Designing a minibinder against a chemoreceptor zinc-binding domain

The target is a chemoreceptor zinc-binding domain-containing protein from Acidithiobacillaceae.

Target sequence: MQHLRAIAAHANYLKRVRACLAEEVACTCHKPHDRCDFGLWWYAEVFPRKADFSGEAQALIDSIDRIHRDFHGASQKIMELSAAGNTAEARRWETELMQHSNRLIQAILQLDDASIAP

Starting binder sequence: MSEEKRRLIEEVKEKMRELIRLARKVNSEKSNAIAAYVEVLLSFIEDTDEDEISIEALILDRDLVDKFRKLVESQ

The two are predicted to dock like this:
């Protein structure tokens, strides 16, 4: 797994979400967790092959899957609140989104270490 | 707001600014992807009320930035 893909994809996504909130307009870029660029790759190439990984890596794969779902859950909340005109609450969920993004990237970096280094 | 939290916010922002400069100087595809992500984080912190960012979130940001710095320095 290449952490570059996760970093680039999340930077672009976060920029779009922040732009929508700054302009106080509905954001239309939200996708379900299994339809975003990361999710399409994840469920095609990584998650179906979880059993081929070590026990430590399998635990990281499960953690990444949960965090990624939570990230999209926060994104969905932002879209709903922004569409309803509740910008203040949408910004609170942006804080959750950023935390989930951080945790996701850290878990991916840990998975890369477990796959490469002894 | 506590003095400890203000110091942590300034520490994190400074680390992010330094990392961005370092990553852009290295100018690899990986280091530029890292810089782009950290620029979003820094912009978020700068635009968000300090009361809305928890100490726990700031610690997570510092930890990630420290890990990213190691990756950039290992170029």
């Amino acid at each position: 797994m290449q952490h570059l893909r996760a970093i680039a994809a999340h930077a672009n996504y976060l920029k779009r979400v922040r732009a929508c909130l700054a302009e106080e307009v509905a954001c239309t870029c939200h996708k379900p967790h299994d339809r975003c660029d990361f999710g399409l790759w994840w469920y095609a190439e990584v998650f179906p092959r979880k059993a081929d990984f070590s026990g430590e890596a399998q635990a990281l794969i499960d953690s990444i899957d949960r965090i990624h779902r939570d990230f999209h859950g926060a994104s969905q909340k932002i879209m709903e609140l922004s569409a309803a005109g509740n910008t203040a609450e949408a910004r609170r969920w942006e804080t959750e989104l950023m935390q989930h993004s951080n945790r996701l990237i850290q878990a991916i970096l840990q998975l890369d270490d477990a796959s490469i280094a002894p | 707001m506590s003095e400890e939290k203000r110091r942590l916010i300034e520490e994190v922002k400074e680390k992010m600014r330094e990392l961005i400069r370092l990553a852009r100087k290295v100018n690899s595809e990986k280091s530029n992807a890292i810089a782009a992500y950290v620029e979003v984080l820094l912009s978020f912190i700068e635009d968000t009320d300090e009361d809305e960012i928890s100490i726990e979130a700031l610690i997570l940001d510092r930890d990630l930035v420290d890990k990213f710095r190691k990756l950039v320095e290992s170029q």

Every structure and binding outcome here is computed, with no laboratory measurement behind it.

1. Does binding rise after Asp47Glu/Ala57Ser in the starting binder, our first reference? No, it is predicted to fall. The longer Glu47 keeps the salt bridge to the target's Arg18, but Ser57 only grazes target Gln99, where alanine had packed. The binder's Glu29 and Leu71 also lose their packing, so the cost may be spread across the interface.

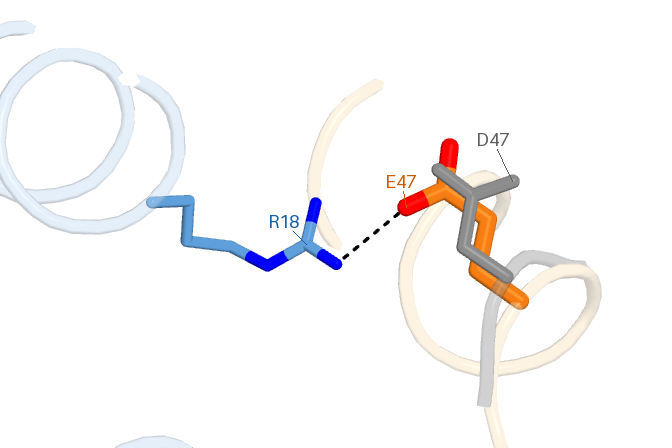
Asp47Glu beside target Arg18, with the old side chain gray, the new one orange and target residues blue. These views use one predicted model apiece and draw its polar contacts as dashes; the discussion ignores those that don't recur across predictions.

2. Does the Asp63Met/Leu71Ser candidate gain or lose affinity? It loses a great deal of predicted affinity. Methionine cannot supply the hydrogen bond Asp63 made to target Gln106, and the small, polar serine gives up Leu71's hydrophobic contact with target Leu109. The binder's Tyr37, on the neighboring helix, also slips off target Ile7 and Leu14.

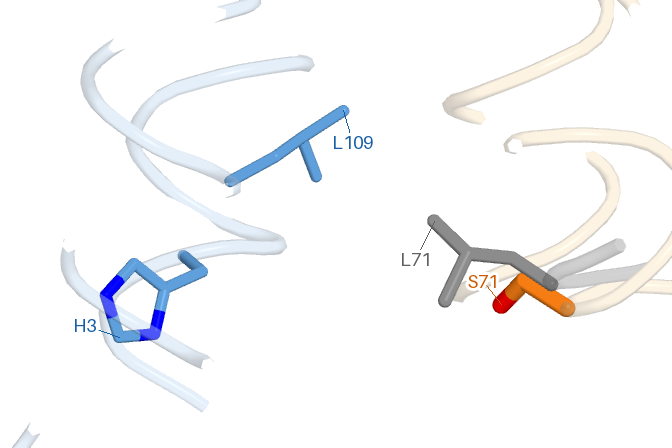
Leu71Ser with target His3 and Leu109.

3. Is Ile34Leu/Ser43Asp/Asp63Ser/Leu71Thr worth making? Probably not, as binding is predicted to drop sharply. Asp43 turns a hydrogen bond with target Arg18 into a salt bridge, and position 34 stays marginal. But Ser63 and Thr71 let go of target Gln106 and Leu109, repeating the previous candidate's losses. The new charge pair apparently cannot make up for them.

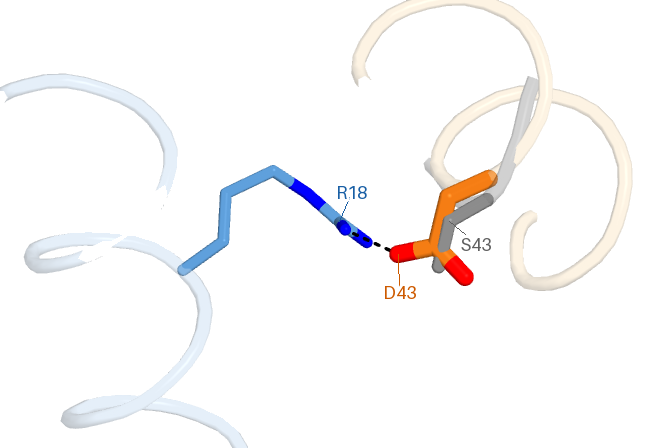
Ser43Asp beside target Arg18.

4. Does Phe44Val/Asp61Glu/Leu64Ser/Leu71Phe improve or worsen binding? It worsens it in the prediction. Val44 still touches target Arg18 and Met98 but no longer reaches Glu94 or Thr95. Glu61 keeps the hydrogen bond to target Asn102, and Phe71 still covers target Leu109. Ser64 bonds to that same asparagine but abandons leucine's packing on target Ile105 and Gln106, plausibly a poor trade.

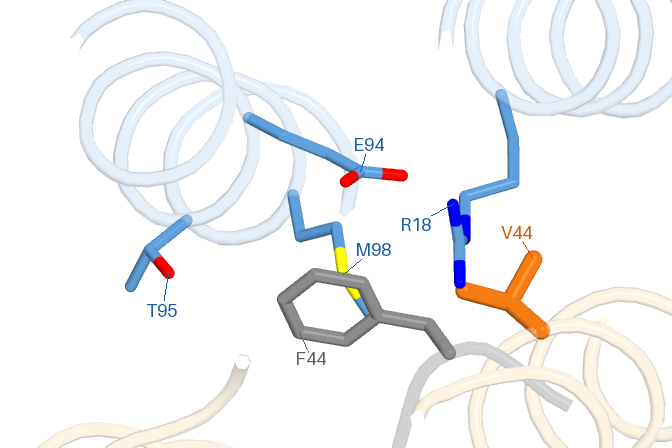
Phe44Val with target Arg18, Glu94, Thr95 and Met98.

5. Is binding stronger after Ile34Leu/Ala57Tyr/Asp63Leu/Leu64Asn? No, it is expected to be weaker. Leu34 and Leu63 find no lasting partner, and Tyr57 packs on target Met98 in place of Gln99. Asn64 hydrogen-bonds to target Gln106, as Asp63 used to, but loses the leucine's contact with target Asn102 and Ile105. Again, a polar bond seems a weak substitute for packing at position 64.

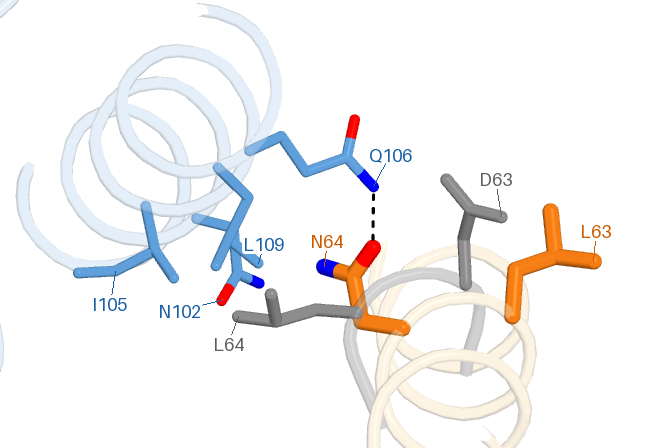
Leu64Asn and Asp63Leu with target Asn102, Ile105, Gln106 and Leu109.

6. Would Glu29Met/Ala33Glu/Ala57Ser/Asp63Asn gain or lose affinity? Predicted affinity goes down. Met29 leaves target Leu4, while Glu33 reaches target Ala8 and Ser57 holds on to target Gln99. The neutral Asn63 loses aspartate's hydrogen bond to target Gln106, and the binder's Lys67 loses its own, which suggests that the acid helps organize this polar patch.

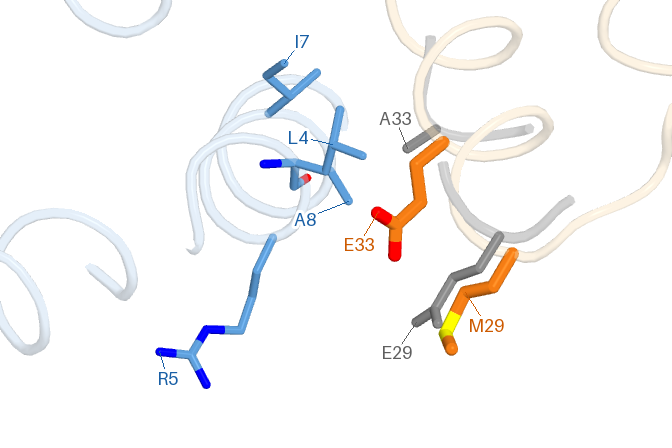
Ala33Glu and Glu29Met with target Leu4, Arg5, Ile7 and Ala8.

7. Would Tyr37Val/Phe68Ile be worthwhile? Probably not; a large loss of binding is predicted. Tyr37 lies against target Ile7, His10, Ala11, Leu14 and Ile105, with a hydrogen bond to Ser101, and valine retains only Ala11. Phe68 covers target Ile7, Ile105 and Leu109, whereas isoleucine hardly reaches this patch. Both replacements are hydrophobic, so what is missing is probably the size and shape of the rings.

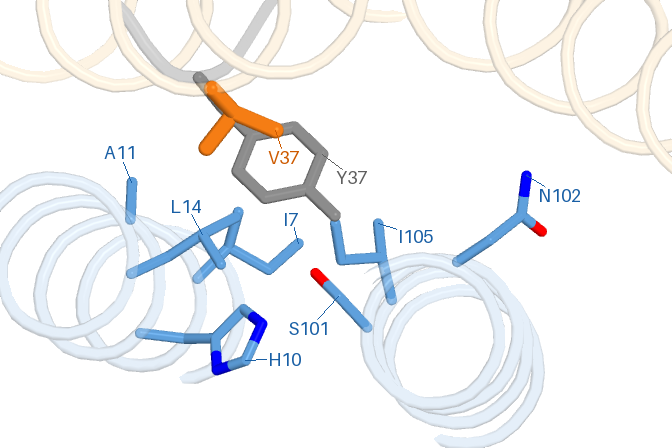
Tyr37Val with target Ile7, His10, Ala11, Leu14, Ser101 and Ile105.

8. Can you tell whether Leu41Tyr/Ala57Gly/Lys67Pro/Phe68Leu helps or harms binding? It harms predicted binding badly. Tyr41 adds packing on target Met98 and a hydrogen bond to Asn102. However, Gly57 loses target Gln99, Pro67 loses the bond to target Gln106, and Leu68 merely brushes target Leu109. Glycine and proline may also unsettle the binder's third helix, which carries all of these lost contacts.

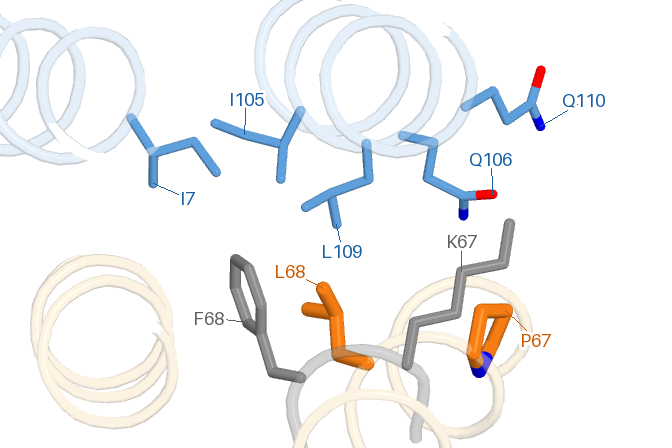
Phe68Leu and Lys67Pro with target Ile7, Ile105, Gln106, Leu109 and Gln110.

9. Does binding increase with Glu29Gln/Tyr37Lys/Asp47Asn/Leu64Met? No, the predicted outcome is far worse, and the complex cannot be modelled reliably enough to read new contacts. Lysine would bring a charge to the largely hydrophobic site of Tyr37, and Asn47 cannot form a salt bridge with target Arg18. Either could matter, but neither is separated from the other changes.

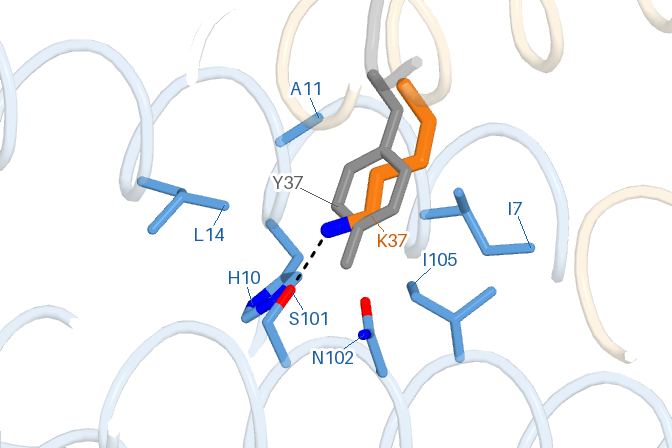
Tyr37Lys with target Ile7, His10, Ala11, Leu14, Ser101 and Ile105.

10. Is affinity gained or lost with Glu29Lys/Lys30Arg/Ser43Gly/Phe44Ile? It is lost, according to the prediction. Arg30 picks up target Met1 and Leu4 as Lys29 drifts from that leucine. Gly43 can bond to target Arg18 only through its backbone, and Ile44 no longer touches target Glu94 or Thr95. Across the interface, the binder's Leu60 loses its backbone hydrogen bonds to target Asn102 and Gln106, hinting at a shifted fit.

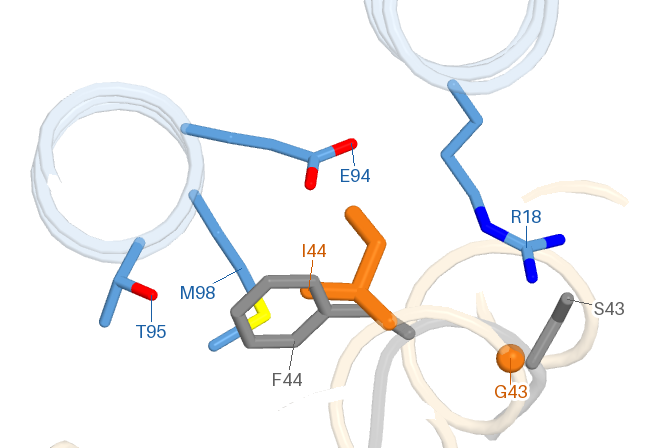
Phe44Ile and Ser43Gly with target Arg18, Glu94, Thr95 and Met98.

11. Is it worth trying Glu29Pro/Lys30Leu/Phe44Tyr/Glu50Pro? Probably yes, since a gain in binding is predicted. Leu30, in the binder's second helix, packs on target His3 and Leu4, which lysine scarcely touched, while Pro29 largely withdraws from target Leu4. Tyr44 keeps the phenylalanine's contacts and adds a hydrogen bond to target Thr95. Pro50 sits in a loop away from the target and might stiffen that loop. No single change can take the credit, and all four pass into the new reference.

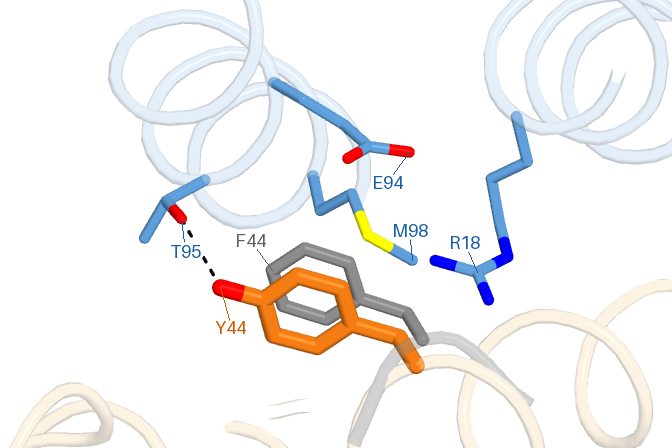
Phe44Tyr with target Arg18, Glu94, Thr95 and Met98.

12. Does Leu30Glu/Leu60Val/Asp61Ala/Leu71Val strengthen or weaken binding to the target? It is predicted to weaken it. Glu30 keeps its packing and adds a hydrogen bond to target His3, so the trouble more likely lies in the binder's third helix. There, Val60 loses target Arg103 and the backbone bonds to Asn102 and Gln106, Ala61 cannot bond to target Asn102, and Val71 falls short of target Leu109.

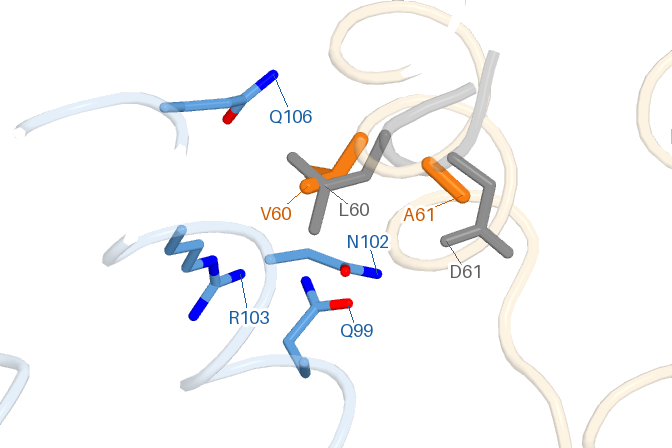
Leu60Val and Asp61Ala with target Gln99, Asn102, Arg103 and Gln106.

13. Does binding rise after Ala36Asp/Tyr44Gln? Yes, it is predicted to rise, and this candidate becomes the reference. The contacts do not explain why: Gln44 keeps target Met98 but gives up Arg18, Glu94 and Thr95, and Asp36 only skims target Ala11 and Lys15. A loose attraction between the new acid and that lysine is possible, though no salt bridge appears. An aromatic ring at position 44 seems dispensable.

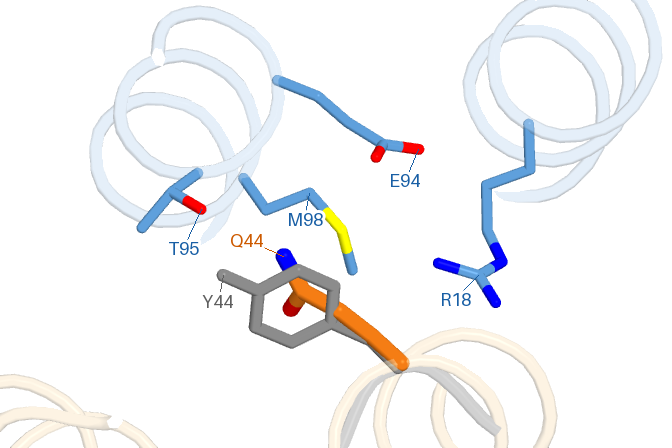
Tyr44Gln with target Arg18, Glu94, Thr95 and Met98.

14. Does the Leu41His/Asp61Glu candidate gain or lose affinity? Neither; predicted affinity is about the same, and the reference stays. His41 packs on target Met98, which leucine only grazed, while Glu61 loses the hydrogen bond to target Asn102. These effects may cancel, or both may be small.

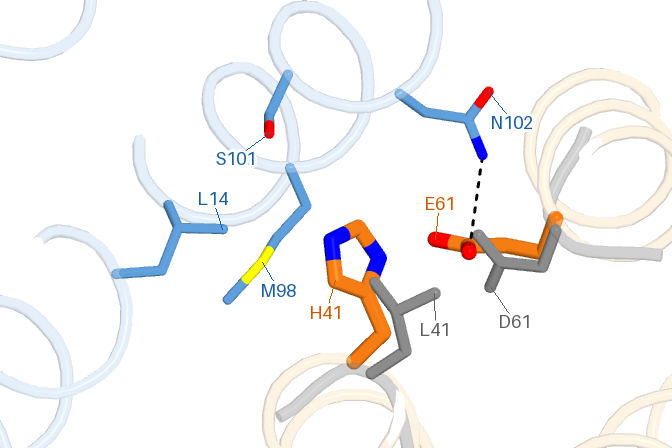
Leu41His and Asp61Glu with target Leu14, Met98, Ser101 and Asn102.

15. Is Gln44Ala/Glu56Gln worth it? Not for binding, where little difference is expected, so it is not kept. Alanine still packs on target Met98, and position 56 stays barely in touch with target Arg103. This suggests that glutamine's amide contributes little and that a small side chain can suffice at position 44.

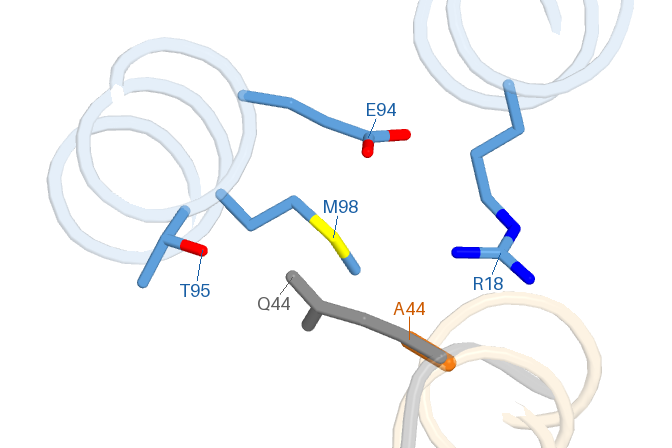
Gln44Ala with target Arg18, Glu94, Thr95 and Met98.

16. Will Tyr37Gln/Leu60Ser improve or worsen binding? It worsens predicted binding greatly. Gln37 preserves the hydrogen bond to target Ser101 and contact with Ile105, but leaves Ile7, His10, Ala11 and Leu14. Ser60 gives up leucine's packing on target Gln99, Asn102 and Arg103, along with its backbone bonds. Keeping the bond to target Ser101 is apparently not enough when so much packing goes.

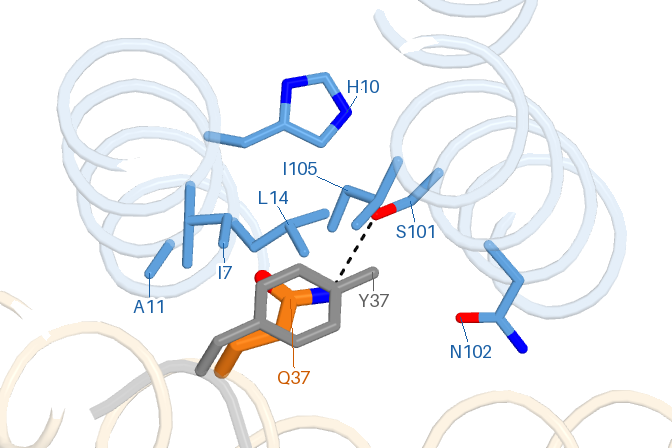
Tyr37Gln with target Ile7, His10, Ala11, Leu14, Ser101 and Ile105.

17. Is binding tighter after Leu30Trp/Asp47Gln/Leu60Asn/Phe68Leu? No, it is modelled as much weaker. Trp30 keeps target Leu4 but loses His3, and Gln47 reduces the salt bridge with target Arg18 to a hydrogen bond. Asn60 retains the backbone bonds without the packing, and Leu68 barely reaches target Ile7 and Leu109. The leucine at 60 probably matters because even polar target side chains offer carbon surfaces to rest on.

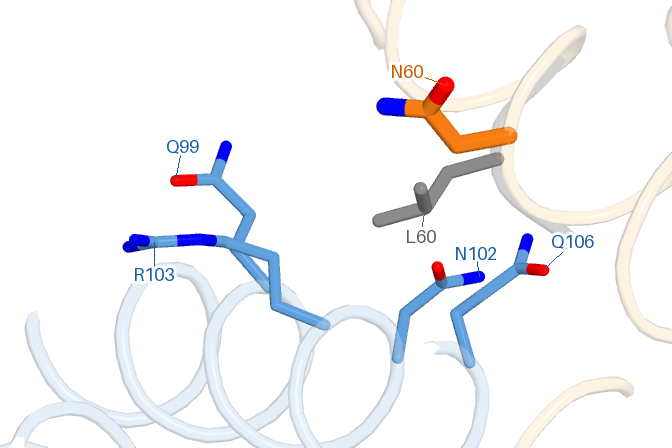
Leu60Asn with target Gln99, Asn102, Arg103 and Gln106.

18. Does Pro29Leu/Ala33Phe/Asp36Ala/Lys67Gln bring a gain or a loss of affinity? A large predicted loss. Leu29 and Phe33 both add packing on target Leu4, yet the binder's Leu30 loses target His3 and its Tyr37 loses target Ile7, as though the added bulk displaced them. Gln67 also drops the hydrogen bond to target Gln106, and Ala36 removes the charge near target Lys15.

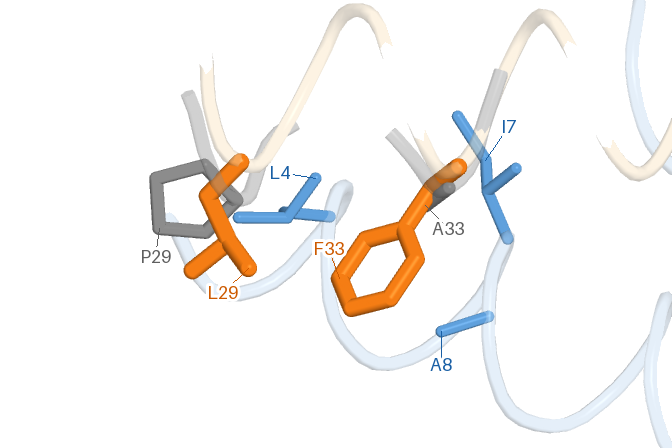
Ala33Phe and Pro29Leu with target Leu4, Ile7 and Ala8.

19. Would Leu30Ala/Gln44Arg/Asp61Ser/Leu64Glu pay off? Probably not, as binding is predicted to fall steeply. Arg44 gains a hydrogen bond to target Thr95, but Ala30 loses target His3 and Ser61 loses target Asn102. Glu64 trades leucine's packing for a hydrogen bond to target Gln106. The binder's Tyr37 also loses target Ile7, His10 and Ser101, so the disturbance seems to reach the center of the interface.

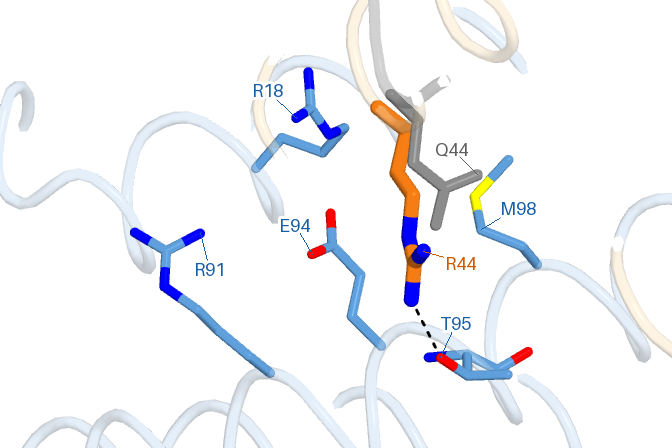
Gln44Arg with target Arg18, Arg91, Glu94, Thr95 and Met98.

The best design overall is candidate 13, which differs from the start by Glu29Pro/Lys30Leu/Ala36Asp/Phe44Gln/Glu50Pro. It is predicted to bind better than the starting binder, and its interface is modelled with confidence.

Final binder sequence: MSEEKRRLIEEVKEKMRELIRLARKVNSPLSNAIADYVEVLLSQIEDTDPDEISIEALILDRDLVDKFRKLVESQ

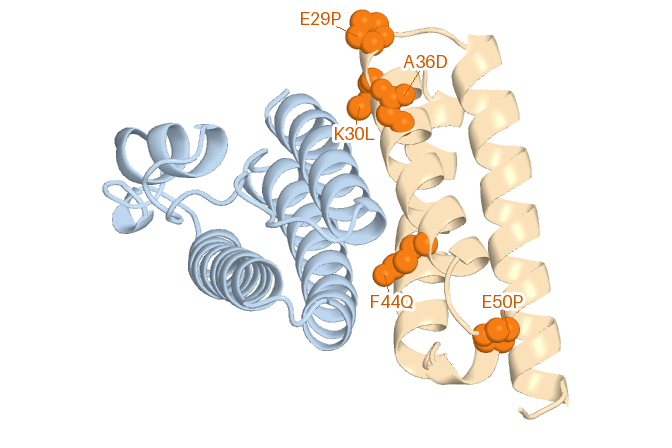
The final complex, with the target pale blue, the binder pale orange and the side chains that differ from the start as orange spheres.

What does this target want from a binder? Since changes always came in groups, each position's role is an inference. The predictions favor aromatic rings on its hydrophobic patch: binder Tyr37 among target Ile7, His10, Ala11, Leu14 and Ile105, with its hydroxyl available to Ser101, and binder Phe68 over target Ile7, Ile105 and Leu109. They favor leucines at binder positions 60, 64 and 71 along the target helix from Gln99 to Leu109, and at 30 against target His3 and Leu4.

Around this core, the favored polar contacts are binder Asp47 and Ser43 with target Arg18, and binder Asp63 and Lys67 beside target Gln106. Binder position 44 needs no ring, with glutamine or alanine serving against target Met98, and positions 41 and 61 show some tolerance. The predictions argue against shrinking the rings at 37 and 68, exchanging the leucines' packing for hydrogen bonds, adding bulk at 29 and 33 together, and putting glycine or proline within the third helix.